Mutations at the interface of a minibinder with TusB

The site on sulfurtransferase complex subunit TusB from Cycloclasticus sp. posed a mixed chemical problem: a binder had to cover exposed valines and aromatic rings while accommodating the charged and polar groups around them. A 63-residue minibinder was mutated against this surface, each mutant being made from the running best and compared with it. All structures and effects on binding were computed by a structure prediction model and are presumably sensible estimates, but none was measured.

Target sequence: MLFIINKNSAVIGGCIAKASADDVVLLIEDAVFAVIECGESPVMRRSDNNTAAIYALSPDMQARGVREAACHKHIKFVDYTGFVELVVNHNPVRSIF

Starting binder sequence: SNSAAPTASLRRILAYTEDKYEKRKRRLEAGDEEEDEDGFPPPTEKELQNLADFIELIRARLN

Backbone model:
């Protein structure tokens, strides 16, 4: 399943906790702030397990000044083409917006 | 035509993105310099261009 999340909220941590290794989480808009490396980030706490891949949308990071070097090492990055490919390659797609 | 499930998902993303584009465009044209309620910067011409490019990418995938 592909989960698309657009808010930097507790929904991110809840979604990651429920996701399996076959699931993908895509963070867009303000949710991209969650990928900044800090000790309290829910994406940090999942890095040591075989869990869902976590993507952040690069255009939204750029708009917010979030640099890739500031992110957790396990975060993957996609542009708009990659966004479309995630949507077409996953079923179902669940949008939290 | 494409398979039904990816097409439906792309249409939902397209509708969301088109609505965002129009809302952000109206704010930019009105000269709205206020941050969003979430503290977000006001819209820019670059943001609108990026959204327009994304919309065309989705439309091309649906054709």

In the starting model, the binder's first helix ran from target Val87 and Val88 to target Asn6 and Glu29. Its second helix lay against target Tyr80, Phe83 and Val84, and the intervening loop reached target Asp30 and Arg64. Below, residues belong to the binder unless marked as the target's.

(1) Asn2→Leu changed a residue in the N-terminal loop that had no steady contact with the target. The mutant ranked higher and became the running best. Leu2 rested on target Val88, while Pro6 shifted from that valine to target Asn91. Leu10 also left the valine, and Arg12 lost a hydrogen bond to the backbone of target Val93. The new nonpolar contact probably outweighed these losses.

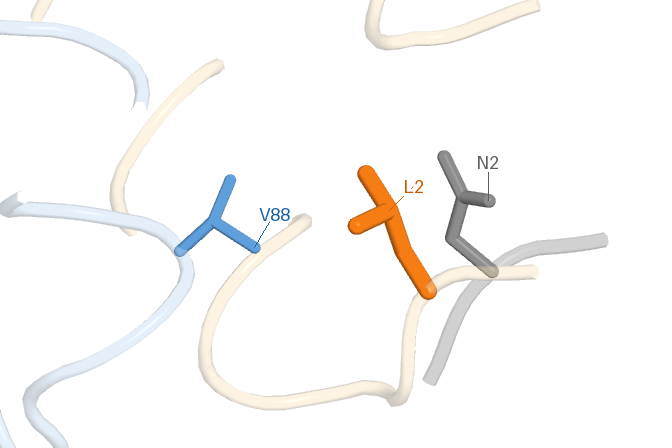
Asn2→Leu beside target Val88, with the old side chain gray, the new one orange and the target blue, as in all close-ups. Throughout, dashed lines are the polar contacts of just the one model drawn; some don't hold up in repeat predictions, and the text doesn't count them.

(2) Leu10→Phe was paired with Pro41→Val. Leu10, in the first helix, had touched target Val87, and Pro41, in the loop, target Ala63 and Arg64. Predicted binding was essentially unchanged, and neither mutation was kept. Phe10 spanned target Val84, Val87 and Val88, and Phe54 gained target Val84, but Val41 retained only target Arg64 and Leu2 lost its contact. Gains and losses may have cancelled.

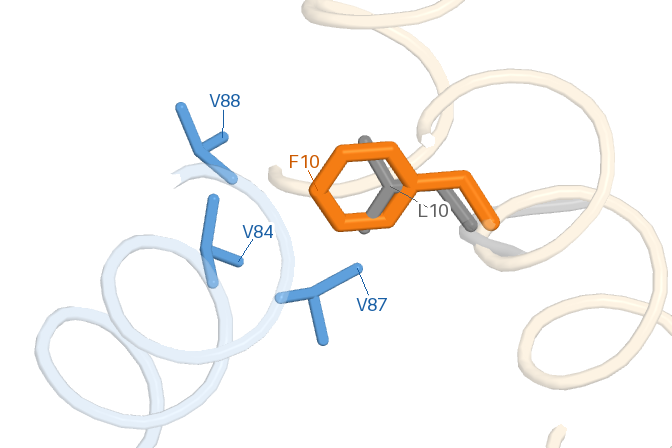
Leu10→Phe with target Val84, Val87 and Val88.

(3) Phe54→Val altered a second-helix residue that lay against target Tyr80 and Phe83. This mutant was predicted to bind far worse and was discarded. It could not be placed reliably on the target, so its contacts were uncertain. Valine is shorter than phenylalanine and less favorable in a helix, and it probably could not fill the space beside the two target rings.

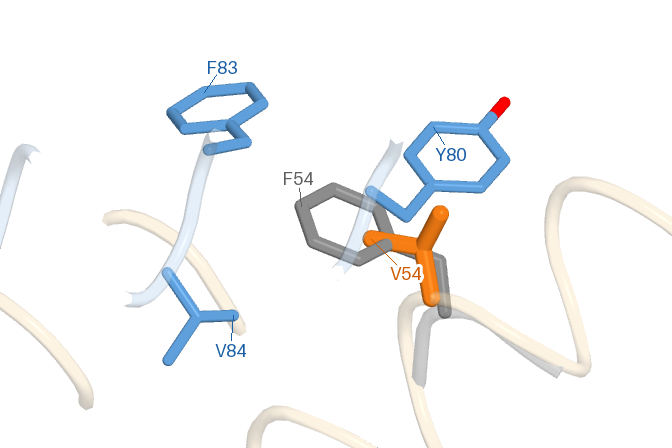
Phe54→Val, with the mutant laid onto the earlier design's pose, near target Tyr80, Phe83 and Val84.

(4) Pro6→Met and Lys20→Phe were made together in the first helix, where Pro6 had touched target Asn91 and Lys20 had formed a salt bridge with target Glu29. The pair ranked far lower and was dropped. Met6 only grazed target Val87, Val88, His90 and Asn91, and Phe20 found no steady partner. Arg12 lost a hydrogen bond to target Ser95, and Asn50 left target Tyr80. The missing salt bridge was a plausible cause, although the two mutations were not separated.

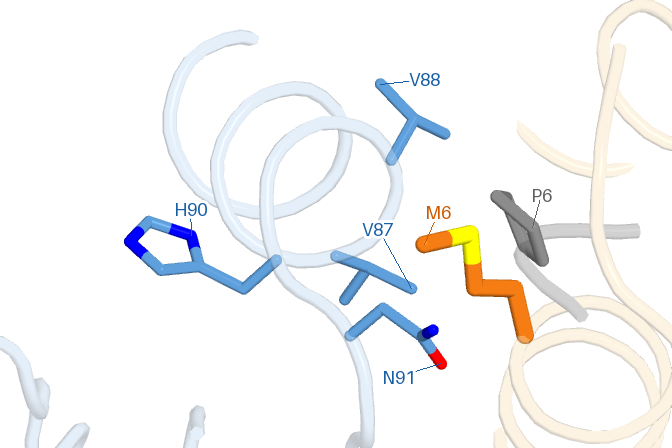
Pro6→Met with target Val87, Val88, His90 and Asn91.

(5) Tyr16→Ala replaced a first-helix residue that hydrogen-bonded to target Asn6 and Glu29 and leaned on target Glu29 and Phe97. The mutant was predicted to bind worse, so tyrosine stayed. Ala16 still touched target Phe97 but made neither hydrogen bond. Tyrosine probably suited this spot because its ring covered nonpolar surface while its hydroxyl reached polar groups.

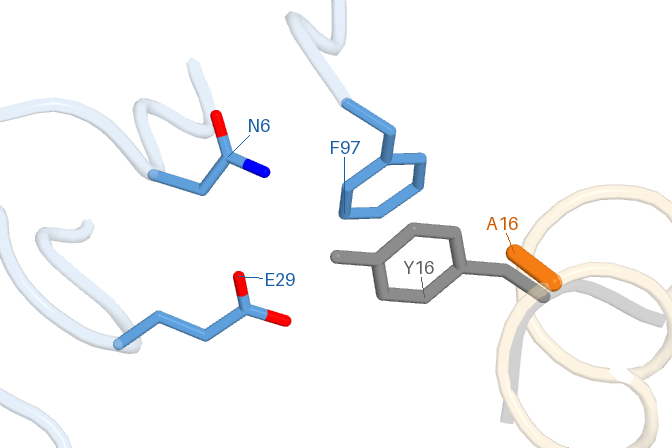
Tyr16→Ala with target Asn6, Glu29 and Phe97.

(6) Pro41→Glu put an acid at the loop position that touched target Ala63 and Arg64. The ranking hardly moved, and the running best stood. Glu41 made no steady contact, even with the target arginine, which suggested that the proline's contacts had contributed little.

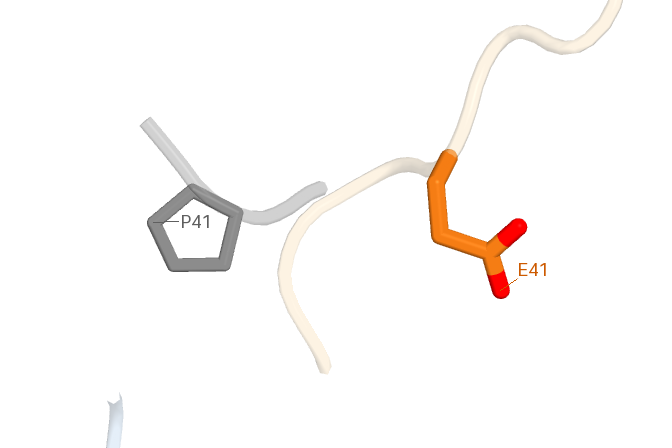
Pro41→Glu, with the old binder laid onto the new pose and no target residue close enough to draw.

(7) Ile13→Leu and Leu57→Ile exchanged isomers in the first and second helices. Ile13 had contacted target Phe83 and Val87, and Leu57 target Tyr80, Thr81 and Val84. The mutant was predicted to bind better, and both mutations entered the running best. Leu13 lay against target Phe83 and Phe97, whereas Ile57 only brushed the former partners of Leu57. Pro6 and Leu10 regained target Val88, with Pro6 leaving target Asn91, and Arg12 traded its bond to target Ser95 for contact with target Phe97. A better seating of the first helix may have explained the gain, but neither mutation was tested alone.

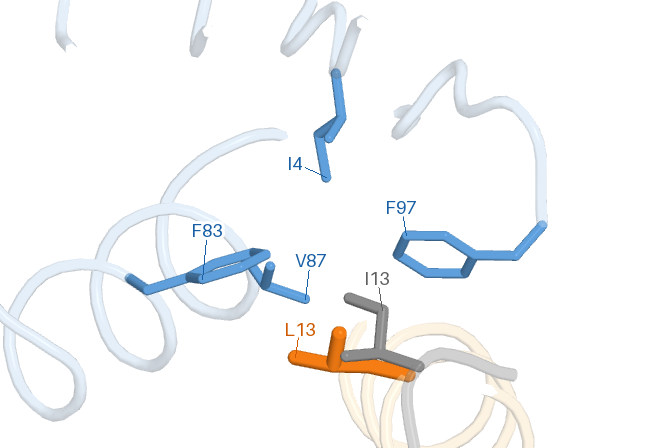
Ile13→Leu with target Ile4, Phe83, Val87 and Phe97.

(8) Pro6→Asp was combined with Leu13→Tyr. Pro6 had rested on target Val88, and Leu13 on target Phe83 and Phe97. The combination ranked lower and was not retained. Both new residues preserved those contacts; Asp6 added a hydrogen bond to target Asn91, and Tyr13 reached target Ile4 and bonded to target Ser95. However, Arg12 lost target Phe97 and Tyr16 lost target Ile96. Removing water from the new polar groups may have cost more than their hydrogen bonds returned.

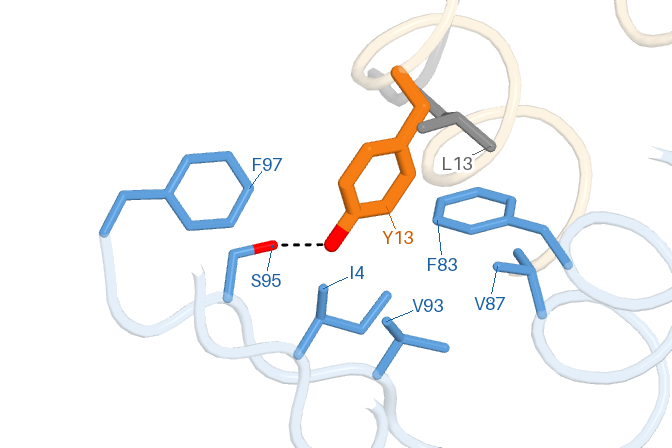
Leu13→Tyr with target Ile4, Phe83, Val87, Val93, Ser95 and Phe97.

(9) Ile58→Leu and Arg61→Leu both fell in the second helix. Ile58 had lightly touched target Val84, while Arg61 had covered target Val84 and Val88 and formed a salt bridge with target Glu85. Predicted binding was far worse, and the pair was rejected. Leu58 remained marginal, and Leu61 kept only target Val84. Leu10, Arg12 and Tyr16 each lost a contact too. Loss of the arginine's charge and reach probably contributed.

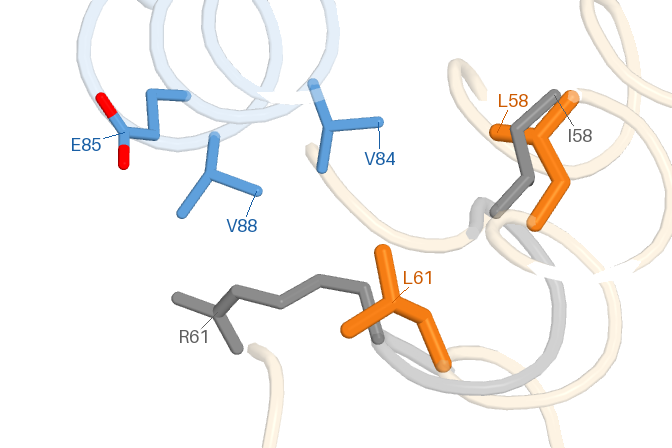
Arg61→Leu and Ile58→Leu with target Val84, Glu85 and Val88.

(10) Phe40→Trp accompanied Ile57→Gly. In the loop, Phe40 had lain against target Arg64, while Ile57 had skimmed target Tyr80, Thr81 and Val84. The mutant ranked far lower and was set aside. Trp40 touched target Glu29 and Arg64, Gly57 had no steady partner, and Arg12, Tyr16 and Asn50 each lost a contact. Glycine may have loosened the second helix, though the bulkier loop residue could also have been responsible.

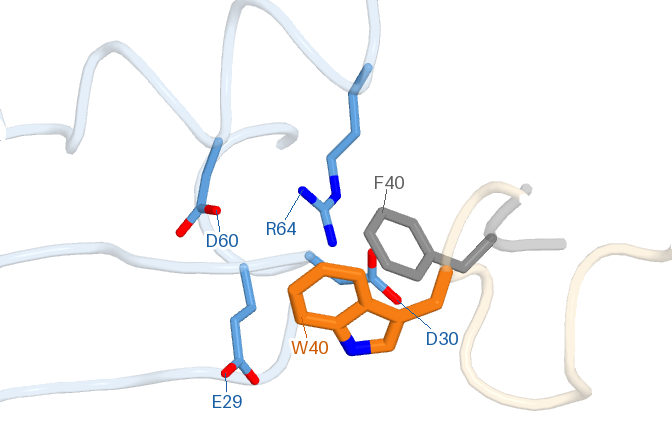
Phe40→Trp with target Glu29, Asp30, Asp60 and Arg64.

(11) Arg61→Trp, made alone, replaced the residue that paired with target Glu85 and lay across target Val84 and Val88. It ranked lower, and arginine was retained. Trp61 covered both valines but formed no salt bridge, and Leu2 and Pro6 came away from target Val88. Nonpolar bulk thus appeared to be an incomplete substitute for a side chain that supplied both packing and charge.

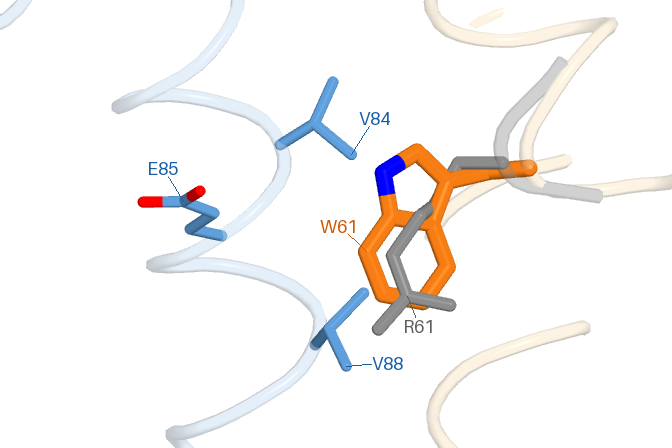
Arg61→Trp with target Val84, Glu85 and Val88.

(12) Glu56→Ala changed a second-helix residue with no steady target contact. The mutant was predicted to bind about as well as the running best and was not adopted. Ala56 likewise had no partner, consistent with a position outside the interface. Asp38 was no longer near the like charge of target Asp30, with no evident benefit.

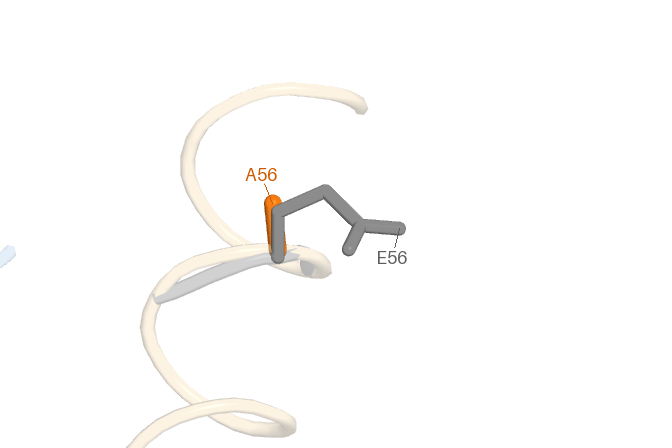
Glu56→Ala, with no target residue close enough to draw.

(13) Phe40→Leu altered the loop residue resting on target Arg64. The two designs ranked about equally, and phenylalanine stayed. Leu40 made only glancing contact with target Asp30 and Arg64, and Asp38 again parted from target Asp30. An aromatic ring seemed dispensable here.

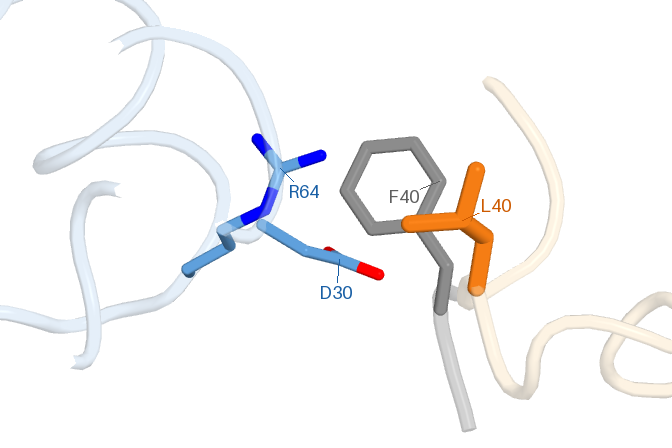
Phe40→Leu with target Asp30 and Arg64.

(14) Ile57→Val was joined with Arg61→Met. Ile57 had brushed target Tyr80, Thr81 and Val84, and Arg61 had engaged target Val84, Glu85 and Val88. The mutant was predicted to bind far worse and was dropped. Val57 and Met61 each contacted only target Val84. As with the other replacements of Arg61, the lost salt bridge was a likely factor, although the smaller residue at position 57 may have added to the penalty.

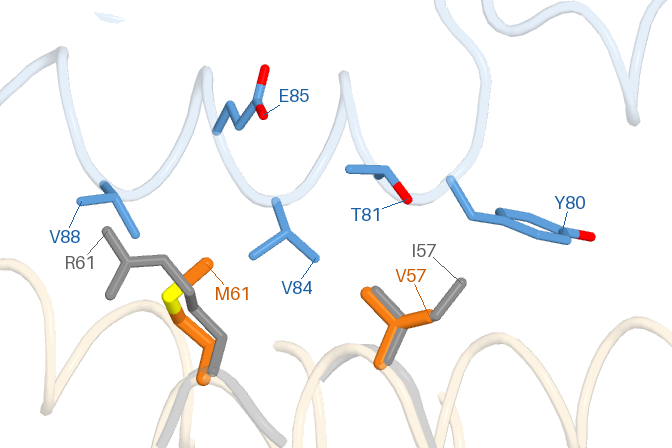
Arg61→Met and Ile57→Val with target Tyr80, Thr81, Val84, Glu85 and Val88.

(15) Asp19→Arg reversed a charge in the first helix at a position with no steady target partner. Predicted binding stayed level, and the mutation was not carried forward. Arg19 made no lasting contact either, so the sign of this charge probably mattered little.

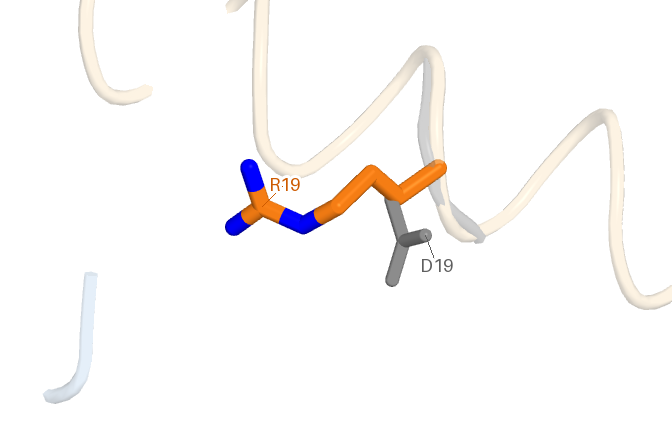
Asp19→Arg, with no target residue close enough to draw.

(16) Ala5→Leu and Leu10→Asp were introduced in the first helix. Ala5 had just reached target Asn91, and Leu10 had sat on target Val84, Val87 and Val88. The mutant ranked far lower and was discarded. No dependable bound arrangement emerged from which to read contacts. The cost of burying a carboxylate among valines was the likeliest explanation, but an effect of Leu5 could not be excluded.

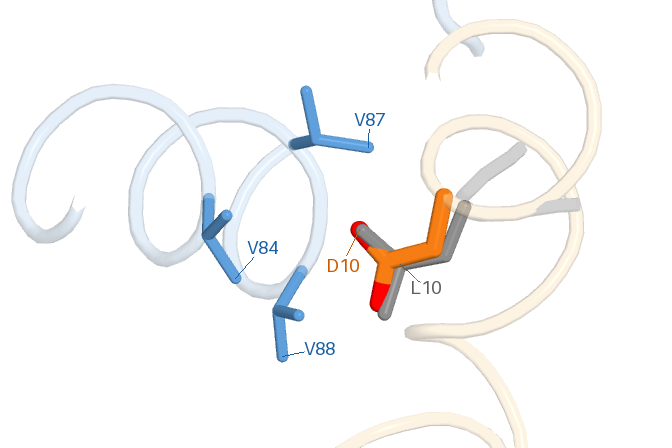
Leu10→Asp, with the mutant laid onto the earlier design's pose, near target Val84, Val87 and Val88.

(17) Pro6→Leu was paired with Lys20→Arg. Pro6 had touched target Val88, and Lys20 had formed its salt bridge with target Glu29. Binding was predicted to be far worse, and neither mutation was kept. Leu6 contacted target Val87 and Val88, while Arg20 bridged target Glu29 and Asp60 but approached the positive charge of target Arg64. Leu2 and Leu10 lost target Val88, and Arg12 lost target Phe97. Charge repulsion or a shift of the first helix on losing its proline could have been responsible.

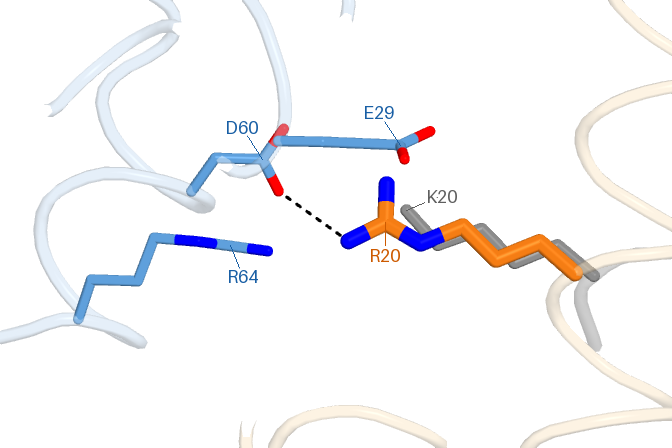
Lys20→Arg with target Glu29, Asp60 and Arg64.

The best design overall was mutant 7, which carried Asn2→Leu, Ile13→Leu and Leu57→Ile. It ranked higher than the starting binder, and its interface was predicted with confidence.

Final binder sequence: SLSAAPTASLRRLLAYTEDKYEKRKRRLEAGDEEEDEDGFPPPTEKELQNLADFIEIIRARLN

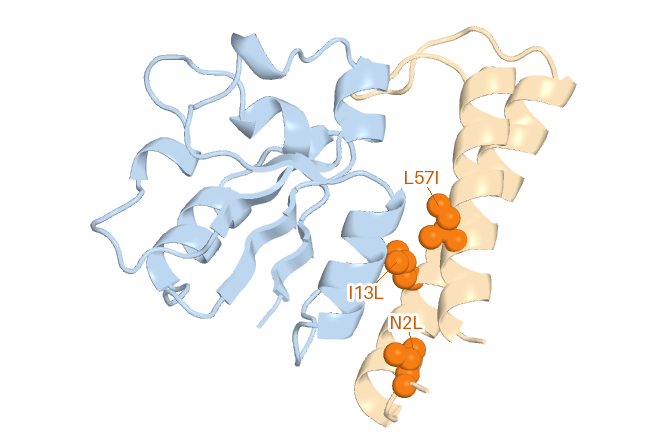
The whole final complex, with the target pale blue, the binder pale orange and the side chains that differ from the start as orange spheres.

Taken together, the predictions favored nonpolar side chains over the target's valines and rings: Leu2 on target Val88, leucine or perhaps phenylalanine at position 10, Leu13 against target Phe83 and Phe97, and Phe54 against target Tyr80 and Phe83. Around this core they favored matched polar partners, with Tyr16 bonded to target Asn6 and Glu29, and Arg61 paired with target Glu85. Keeping Pro6 and the salt bridge from Lys20 to target Glu29 also appeared preferable, although neither residue was changed alone. Positions 19, 40, 41 and 56 each tolerated a substitution without gain. The predictions disfavored shrinking Tyr16 or Phe54 and removing the charge of Arg61. On the weaker evidence of paired mutations, they also disfavored an acid at position 10, tyrosine at position 13 and glycine at position 57.